# Design review: a nanobody against an Aeromonas Cro/CI family regulator

The starting nanobody covered a largely hydrophobic helical face of its target, the adjoining loop, and part of the polar C-terminal tail. The target was a Cro/CI family transcriptional regulator from Aeromonas. All structures and binding outcomes here were computed, not measured.

Target sequence: MKKHEVIGYFGNMARAMKAIGISRSLAVKWGEVIPAQHAVSFVIASNGELRLGLEDYPLLKEQDHSTQQAA

Starting nanobody: QVQLVETGGGLVQPGGSLRLSCTASGFTLSYYYDNWVRQAPGKGLEWLSSISSSGSTILYADSVKGRFTISRDNAKNTLYLQMNSLQPDDTAVYFCAKLVVRDGYLTIVYWGQGTQVTVSS

Backbone model:
Amino acid sequence: MKKHEVIGYFGNMARAMKAIGISRSLAVKWGEVIPAQHAVSFVIASNGELRLGLEDYPLLKEQDHSTQQAA
Amino acid sequence: QVQLVETGGGLVQPGGSLRLSCTASGFTLSYYYDNWVRQAPGKGLEWLSSISSSGSTILYADSVKGRFTISRDNAKNTLYLQMNSLQPDDTAVYFCAKLVVRDGYLTIVYWGQGTQVTVSS
């Protein structure tokens, strides 16, 4: 998830930070790829409109899964 | 239809413990992340913890690391959050959420109704 995608969804970074309850000053330290924990928060706060690409977050990628499967 | 139901909230004194449960019905997907989030009055959503459907990947927010433990029971289709050393600023509505992995993305979100946790003397 890229910082500009978050800004595009919420309108500005201040609104985005309010939506996930964190300080705007923390976002100044972020690169273009935002930290995984905040990317998860943005997926949840946007009800999935923002999406987290596992290619950007290999620690969340599990090797045994290629697609969604029904039980 | 998918339904998530949280239970286990309540009133507890500072230093106390609670265990929250989230039971899913109608959910049949095999690759997802279970999440606990909370929302205090007048505040945004605070992510607390995530666990992958396999149980192999677990993440905690720094604010709860060492106090809260996320776990799953796949046979019961139930997600847990063990909360220890609770303090008044842990007072919030606690939600479970499932984030579905599709085509290499976490995107589809299912919510529970939330359960109130109040920490007060």
């Amino acid at each position: 998830m890229k910082k500009h995608e978050v800004i595009g969804y919420f309108g500005n970074m201040a609104r985005a930070m309010k939506a996930i309850g964190i300080s705007r000053s923390l976002a100044v330290k972020w690169g273009e790829v935002i930290p995984a924990q905040h990317a998860v928060s943005f997926v949840i706060a946007s009800n999935g409109e923002l999406r987290l690409g596992l290619e950007d977050y290999p620690l969340l990628k599990e090797q045994d899964h290629s697609t969604q499967q029904a039980a | 239809q998918v339904q998530l139901v949280e239970t286990g909230g309540g009133l507890v004194q500072p230093g106390g413990s609670l265990r929250l449960s989230c039971t899913a019905s109608g959910f049949t997907l095999s690759y997802y992340y279970d999440n606990w989030v909370r929302q205090a009055p007048g505040k945004g959503l605070e992510w607390l913890s995530s666990i992958s459907s396999s149980g192999s990947t677990i993440l905690y927010a720094d604010s709860v690391k060492g106090r809260f433990t996320i776990s799953r029971d796949n046979a019961k289709n139930t997600l847990y959050l063990q909360m220890n050393s609770l303090q008044p600023d842990d007072t919030a509505v606690y939600f479970c959420a499932k984030l579905v992995v599709r085509d290499g993305y976490l995107t589809i979100v299912y919510w529970g109704q939330g359960t109130q946790v109040t920490v007060s003397s």

Numbering runs sequentially along each chain. The binder's Asn35, Val37, Leu99 and Trp111 gathered around Ile44 on the target helix. CDR3 made backbone hydrogen bonds to target Leu52 and Leu54, while CDR1 and CDR2 converged on target Glu62.

## R102I

The R102I mutant was predicted to bind more strongly than the starting design. In CDR3, Arg102 had only grazed target Gln68, whereas isoleucine packed against Gln68, Gln69 and Ala70. The backbones of binder Ser30, Tyr31 and Val101 also gained hydrogen bonds to Gln68, suggesting that a compact nonpolar surface helped the tail settle. This mutant became the incumbent.

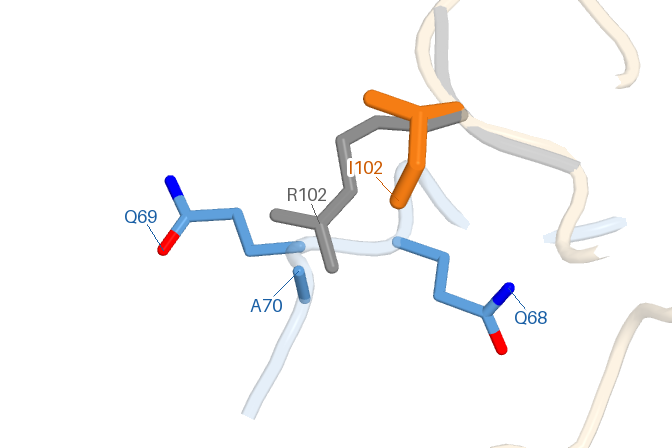
R102I beside target Gln68, Gln69 and Ala70, with the old side chain gray, the new one orange and target residues blue. Here and below, any dashes link polar atoms that lie close in one sampled model; the text counts only contacts that most of the models share.

## Y105N

The Y105N mutant bound about as well as the incumbent in the model. Tyr105 in CDR3 had rested on target Arg51, Leu52 and Gly53; asparagine retained only Arg51. The ring's wider coverage apparently added little, but the substitution was not kept.

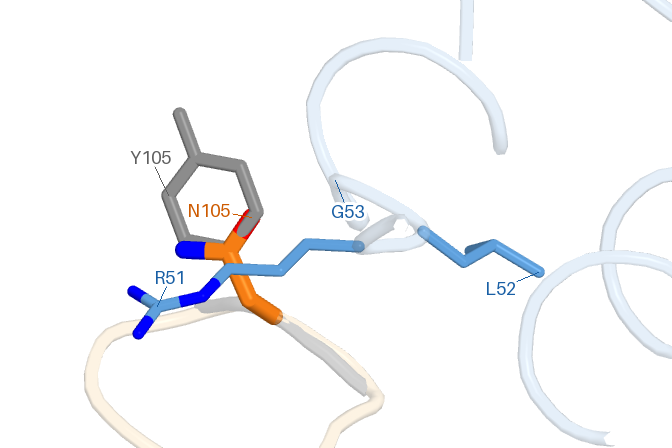
Y105N with target Arg51, Leu52 and Gly53.

## S52R

With S52R applied, predicted binding was reduced. Ser52 in CDR2 had hydrogen-bonded to target Glu62, but arginine merely brushed Gln63 and Asp64, and CDR1 lost contacts with target His65 and Gln68. Despite its complementary charge, arginine was probably too long for this site.

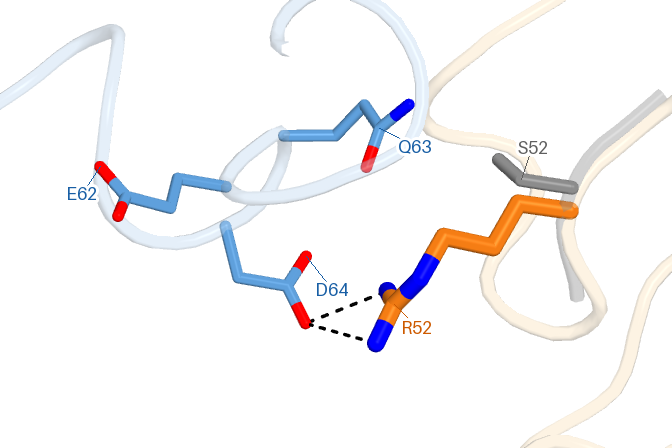
S52R with target Glu62, Gln63 and Asp64.

## S52H

For S52H, binding was expected to be weaker than the incumbent's. Histidine kept a hydrogen bond to target Glu62 and packed against it. However, binder Tyr31 lost its hold on Glu62 while gaining packing on target Gln68, and binder Ile102 lost target Gln69. Both replacements of Ser52 suggested that bulk here disturbed neighboring contacts.

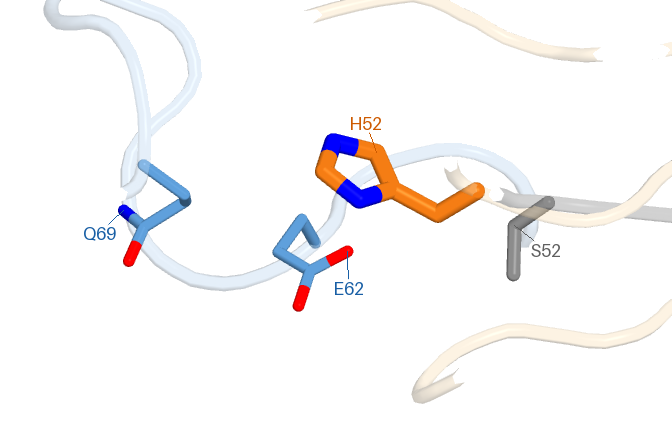
S52H with target Glu62 and Gln69.

## Y31D

The Y31D mutant was predicted to bind less strongly. Tyr31 in CDR1 had packed against target Glu62 and His65 and hydrogen-bonded to Gln68 and the Glu62 backbone. Aspartate made no lasting contact, and binder Leu29, Ser30 and Val101 also let go of Gln68. A short acidic side chain was plausibly a poor partner for this acidic stretch.

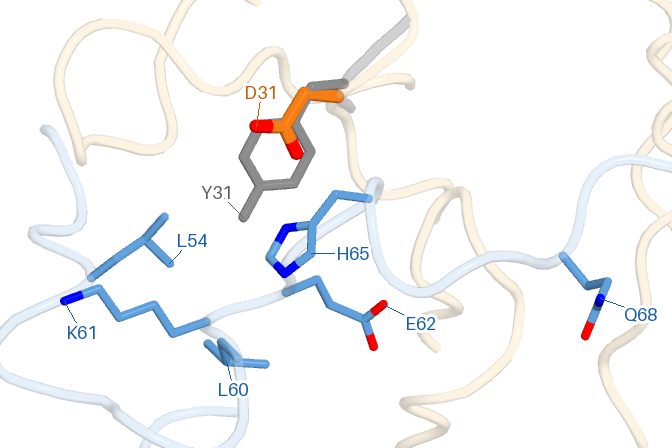
Y31D with target Glu62, His65, Gln68 and nearby residues.

## Y31N

The Y31N mutant bound the target worse in the model. Asparagine only skimmed target Glu62, binder Leu29 and Ser30 lost target Gln68, and binder Thr57 lost its bond to Glu62. Since a neutral replacement also fell short, the missing tyrosine ring and its reach seemed a better explanation than charge alone.

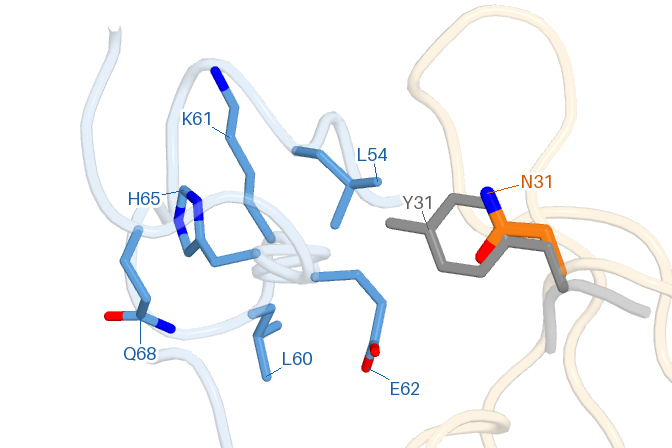
Y31N with target Glu62, His65, Gln68 and nearby residues.

## T57H

With T57H applied, predicted binding was maintained. Thr57 in CDR2 had hydrogen-bonded to target Glu62; histidine instead bonded to the backbone of target Leu59 and lay against Leu60 and Glu62. Binder Leu45 and Val109 lost packing around the target helix, perhaps offsetting the gains. The incumbent still carried R102I alone.

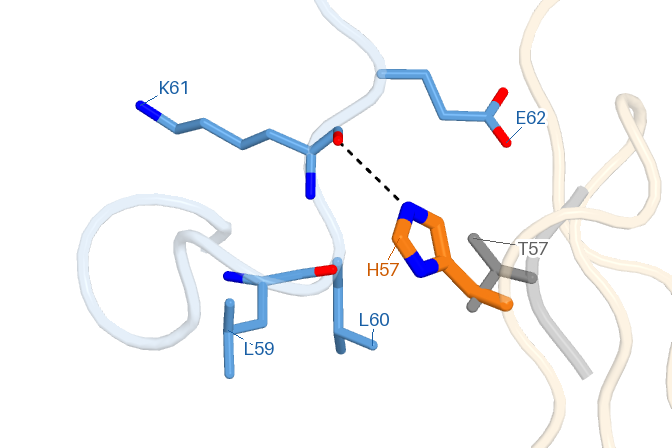
T57H with target Leu59, Leu60, Lys61 and Glu62.

## S54K

For S54K, binding was expected to be stronger than the incumbent's. Ser54 in CDR2 had offered target Glu62 a side-chain hydrogen bond. Lysine bonded to Glu62 through its backbone, packed against Glu62 and His65, and hydrogen-bonded to the backbone of target Asp64.

Binder Ser53 and Gly55 also gained bonds to Glu62, although Thr57 lost its own. Lysine's charge suited the acidic surroundings, but the benefit may have come as much from CDR2 closing around the glutamate. R102I+S54K became the incumbent.

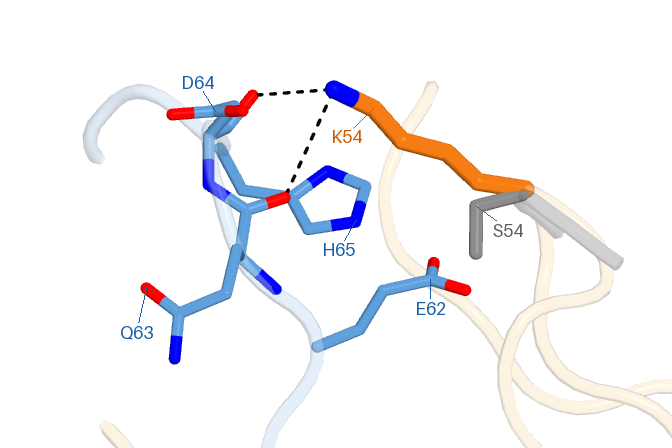
S54K with target Glu62, Gln63, Asp64 and His65.

## S53M

The S53M mutant was predicted to bind far less strongly. Binder Ser53 had held target Glu62 through both backbone and side chain, whereas methionine found no stable partner. CDR1 also lost contacts with target His65 and Gln68. A long side chain without a hydroxyl probably could not join this close polar network.

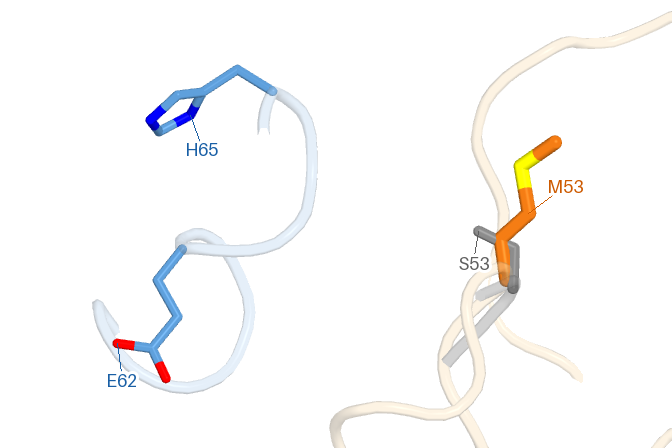
S53M with target Glu62 and His65.

## G55V

The G55V mutant bound the target worse in the model. The backbone hydrogen bond from binder Gly55 to target Glu62 gave way to a glancing contact, and neighboring Ser56 lost its backbone bond too. The CDR2 turn may have required a conformation that glycine adopts easily and branched valine resists.

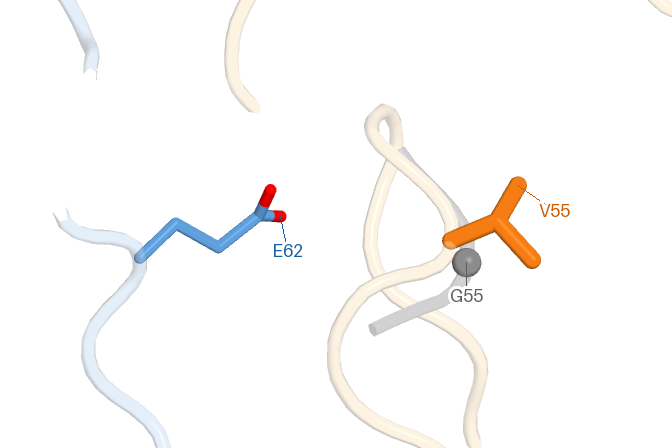
G55V with target Glu62.

## S53G

With S53G applied, predicted binding was reduced. Glycine lost serine's bonds and scarcely reached target Glu62, and the backbones of binder Lys54, Gly55 and Ser56 released it as well. With both a larger and a smaller residue disfavored, the Ser53 hydroxyl appeared to help organize the loop.

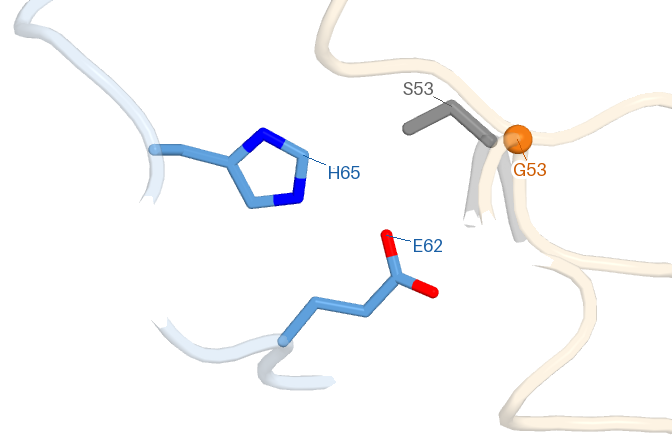
S53G with target Glu62 and His65.

## L99M

For L99M, binding was expected to be weaker than the incumbent's. Leu99 in CDR3 had sat against target Val43 and Ile44, but methionine made no persistent contact. Binder Trp47 and Ile108 picked up Ile44, while CDR1 lost contacts with target Gln68. A flexible, unbranched chain seemed to fit the helix less well.

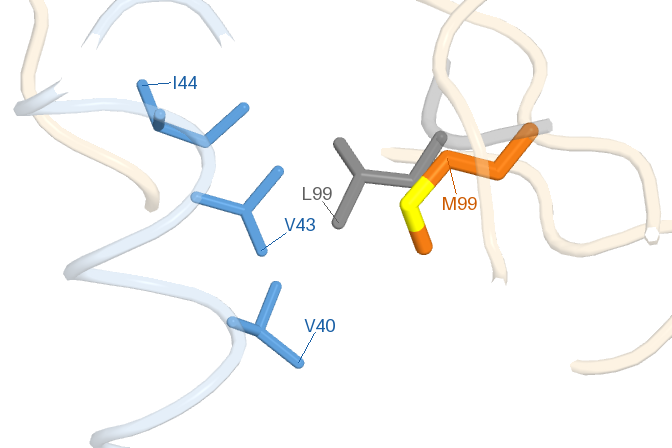
L99M with target Val40, Val43 and Ile44.

## V101I

The V101I mutant was predicted to bind far less strongly. Val101 in CDR3 had made a backbone hydrogen bond to target Gln68; isoleucine packed against target Leu54 instead. Binder Tyr31 and Lys54 lost bonds to the tail's backbone, and binder Val37 lost target Ile44. Accommodating the extra carbon may have displaced several parts of the interface.

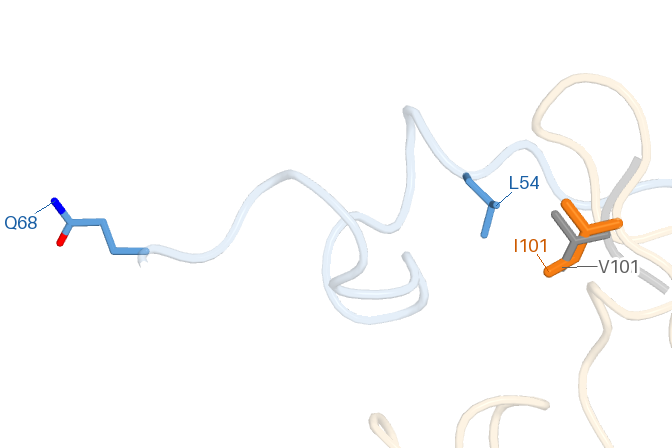
V101I with target Leu54 and Gln68.

## L106K

The L106K mutant bound far worse in the model. Leu106 in CDR3 had packed against target Leu52 and paired with its backbone. The mutant could not be placed reliably on the target, so its contacts were unknown. The cost of putting a charge against a nonpolar patch was a plausible cause.

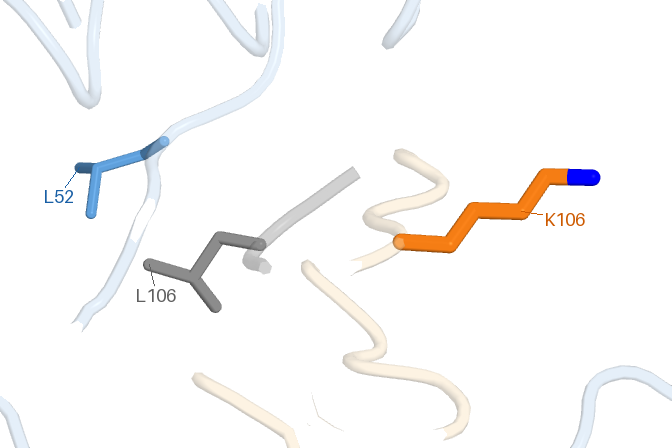
L106K laid onto the incumbent's pose, with target Leu52.

## L106I

With L106I applied, predicted binding was reduced. Isoleucine preserved the backbone bond and packing with target Leu52 and added target Leu54, so the local contacts did not explain the result. Farther away, binder Asn35 and Val37 lost target Ile44 while binder Leu45 gained it, possibly reflecting altered seating on the helix.

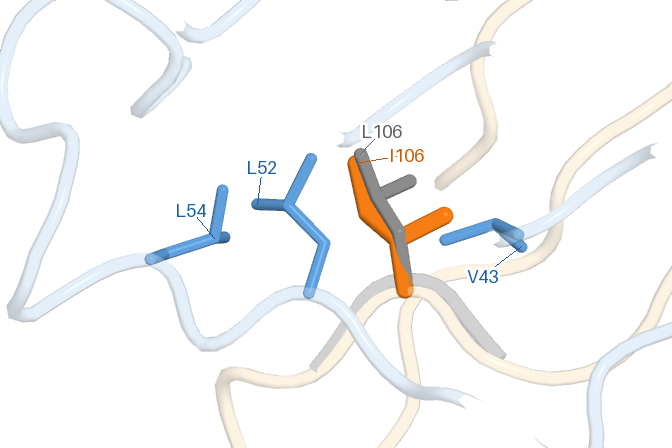
L106I with target Val43, Leu52 and Leu54.

## L106E

For L106E, binding was expected to be far weaker than the incumbent's. Glutamate kept no steady contact, and the pose shifted. Binder Thr107 now bonded to the backbone of target Leu52, and CDR1 lost contacts with target Gln68. This nonpolar site apparently tolerated neither charge.

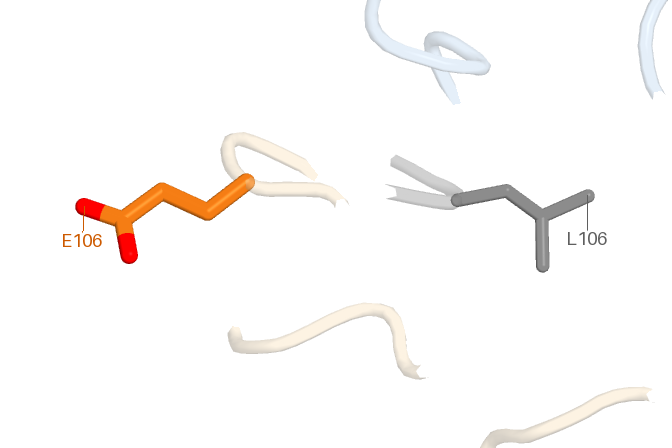
L106E, with the incumbent laid onto the mutant's pose.

## L99V

The L99V mutant was predicted to bind more strongly. Valine gave up target Val43 but kept Ile44. Binder Leu45 gained packing on Ile44, and binder Leu106 on target Leu54. Read alongside L99M, this suggested that a short, branched side chain let the surrounding residues settle closer. R102I+S54K+L99V became the incumbent.

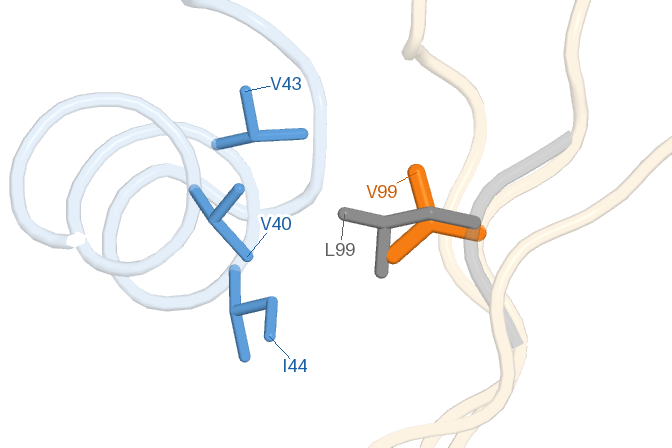
L99V with target Val40, Val43 and Ile44.

## S30G

The S30G mutant bound far worse in the model. Ser30 in CDR1 had bonded to target Gln68 through its backbone. Glycine held no contact, and binder Leu29, Tyr31 and Val101 lost Gln68 too. Since glycine could in principle make the same bond, added loop flexibility was a likely cause. The incumbent was retained.

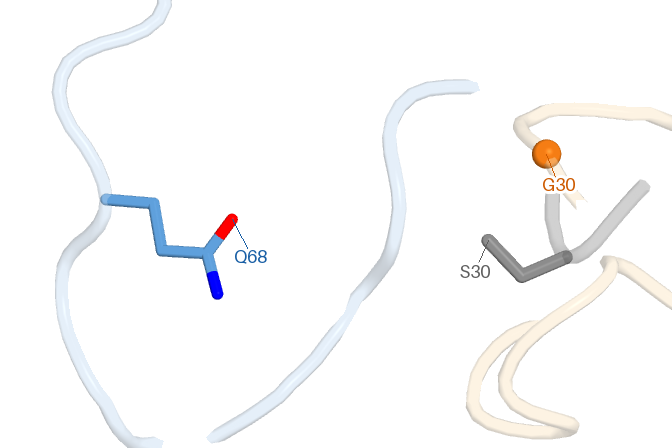
S30G with target Gln68.

## S54K+L99V+R102I

The best design carried S54K+L99V+R102I and was predicted to bind far better than the starting nanobody. Confidence in its modelled interface was moderate.

Final nanobody: QVQLVETGGGLVQPGGSLRLSCTASGFTLSYYYDNWVRQAPGKGLEWLSSISSKGSTILYADSVKGRFTISRDNAKNTLYLQMNSLQPDDTAVYFCAKVVVIDGYLTIVYWGQGTQVTVSS

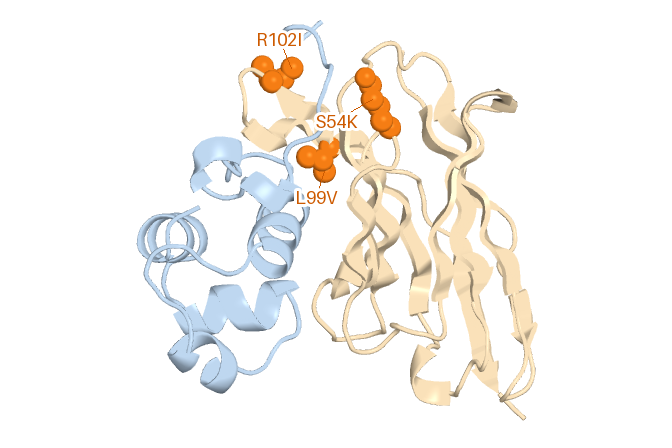
The final complex, with the target pale blue, the binder pale orange and the side chains of S54K+L99V+R102I as orange spheres.

## What this target wants from a binder

On the target's helix and adjoining loop, the predictions favored closely fitted nonpolar side chains. Target Ile44 was best served by a compact Val99 among the binder's Asn35, Val37, Leu45 and Trp111. Against target Leu52, binder position 106 preferred leucine even to its isomer.

At target Glu62, they favored a cradle of CDR2 hydrogen bonds, with small hydroxyl side chains at 52 and 53, lysine at 54 and glycine at 55, backed by the aromatic Tyr31. Farther along the tail, target Gln68 was held by the binder's nonpolar Ile102 and the backbones of Ser30, Tyr31 and Val101. Binder positions 57 and 105 each tolerated the one alternative tried.

In the binder, the predictions argued against charge at 106, bulk at 52, 53 or 55, longer side chains at 99 or 101, short polar replacements for Tyr31, and glycine at 30 or 53.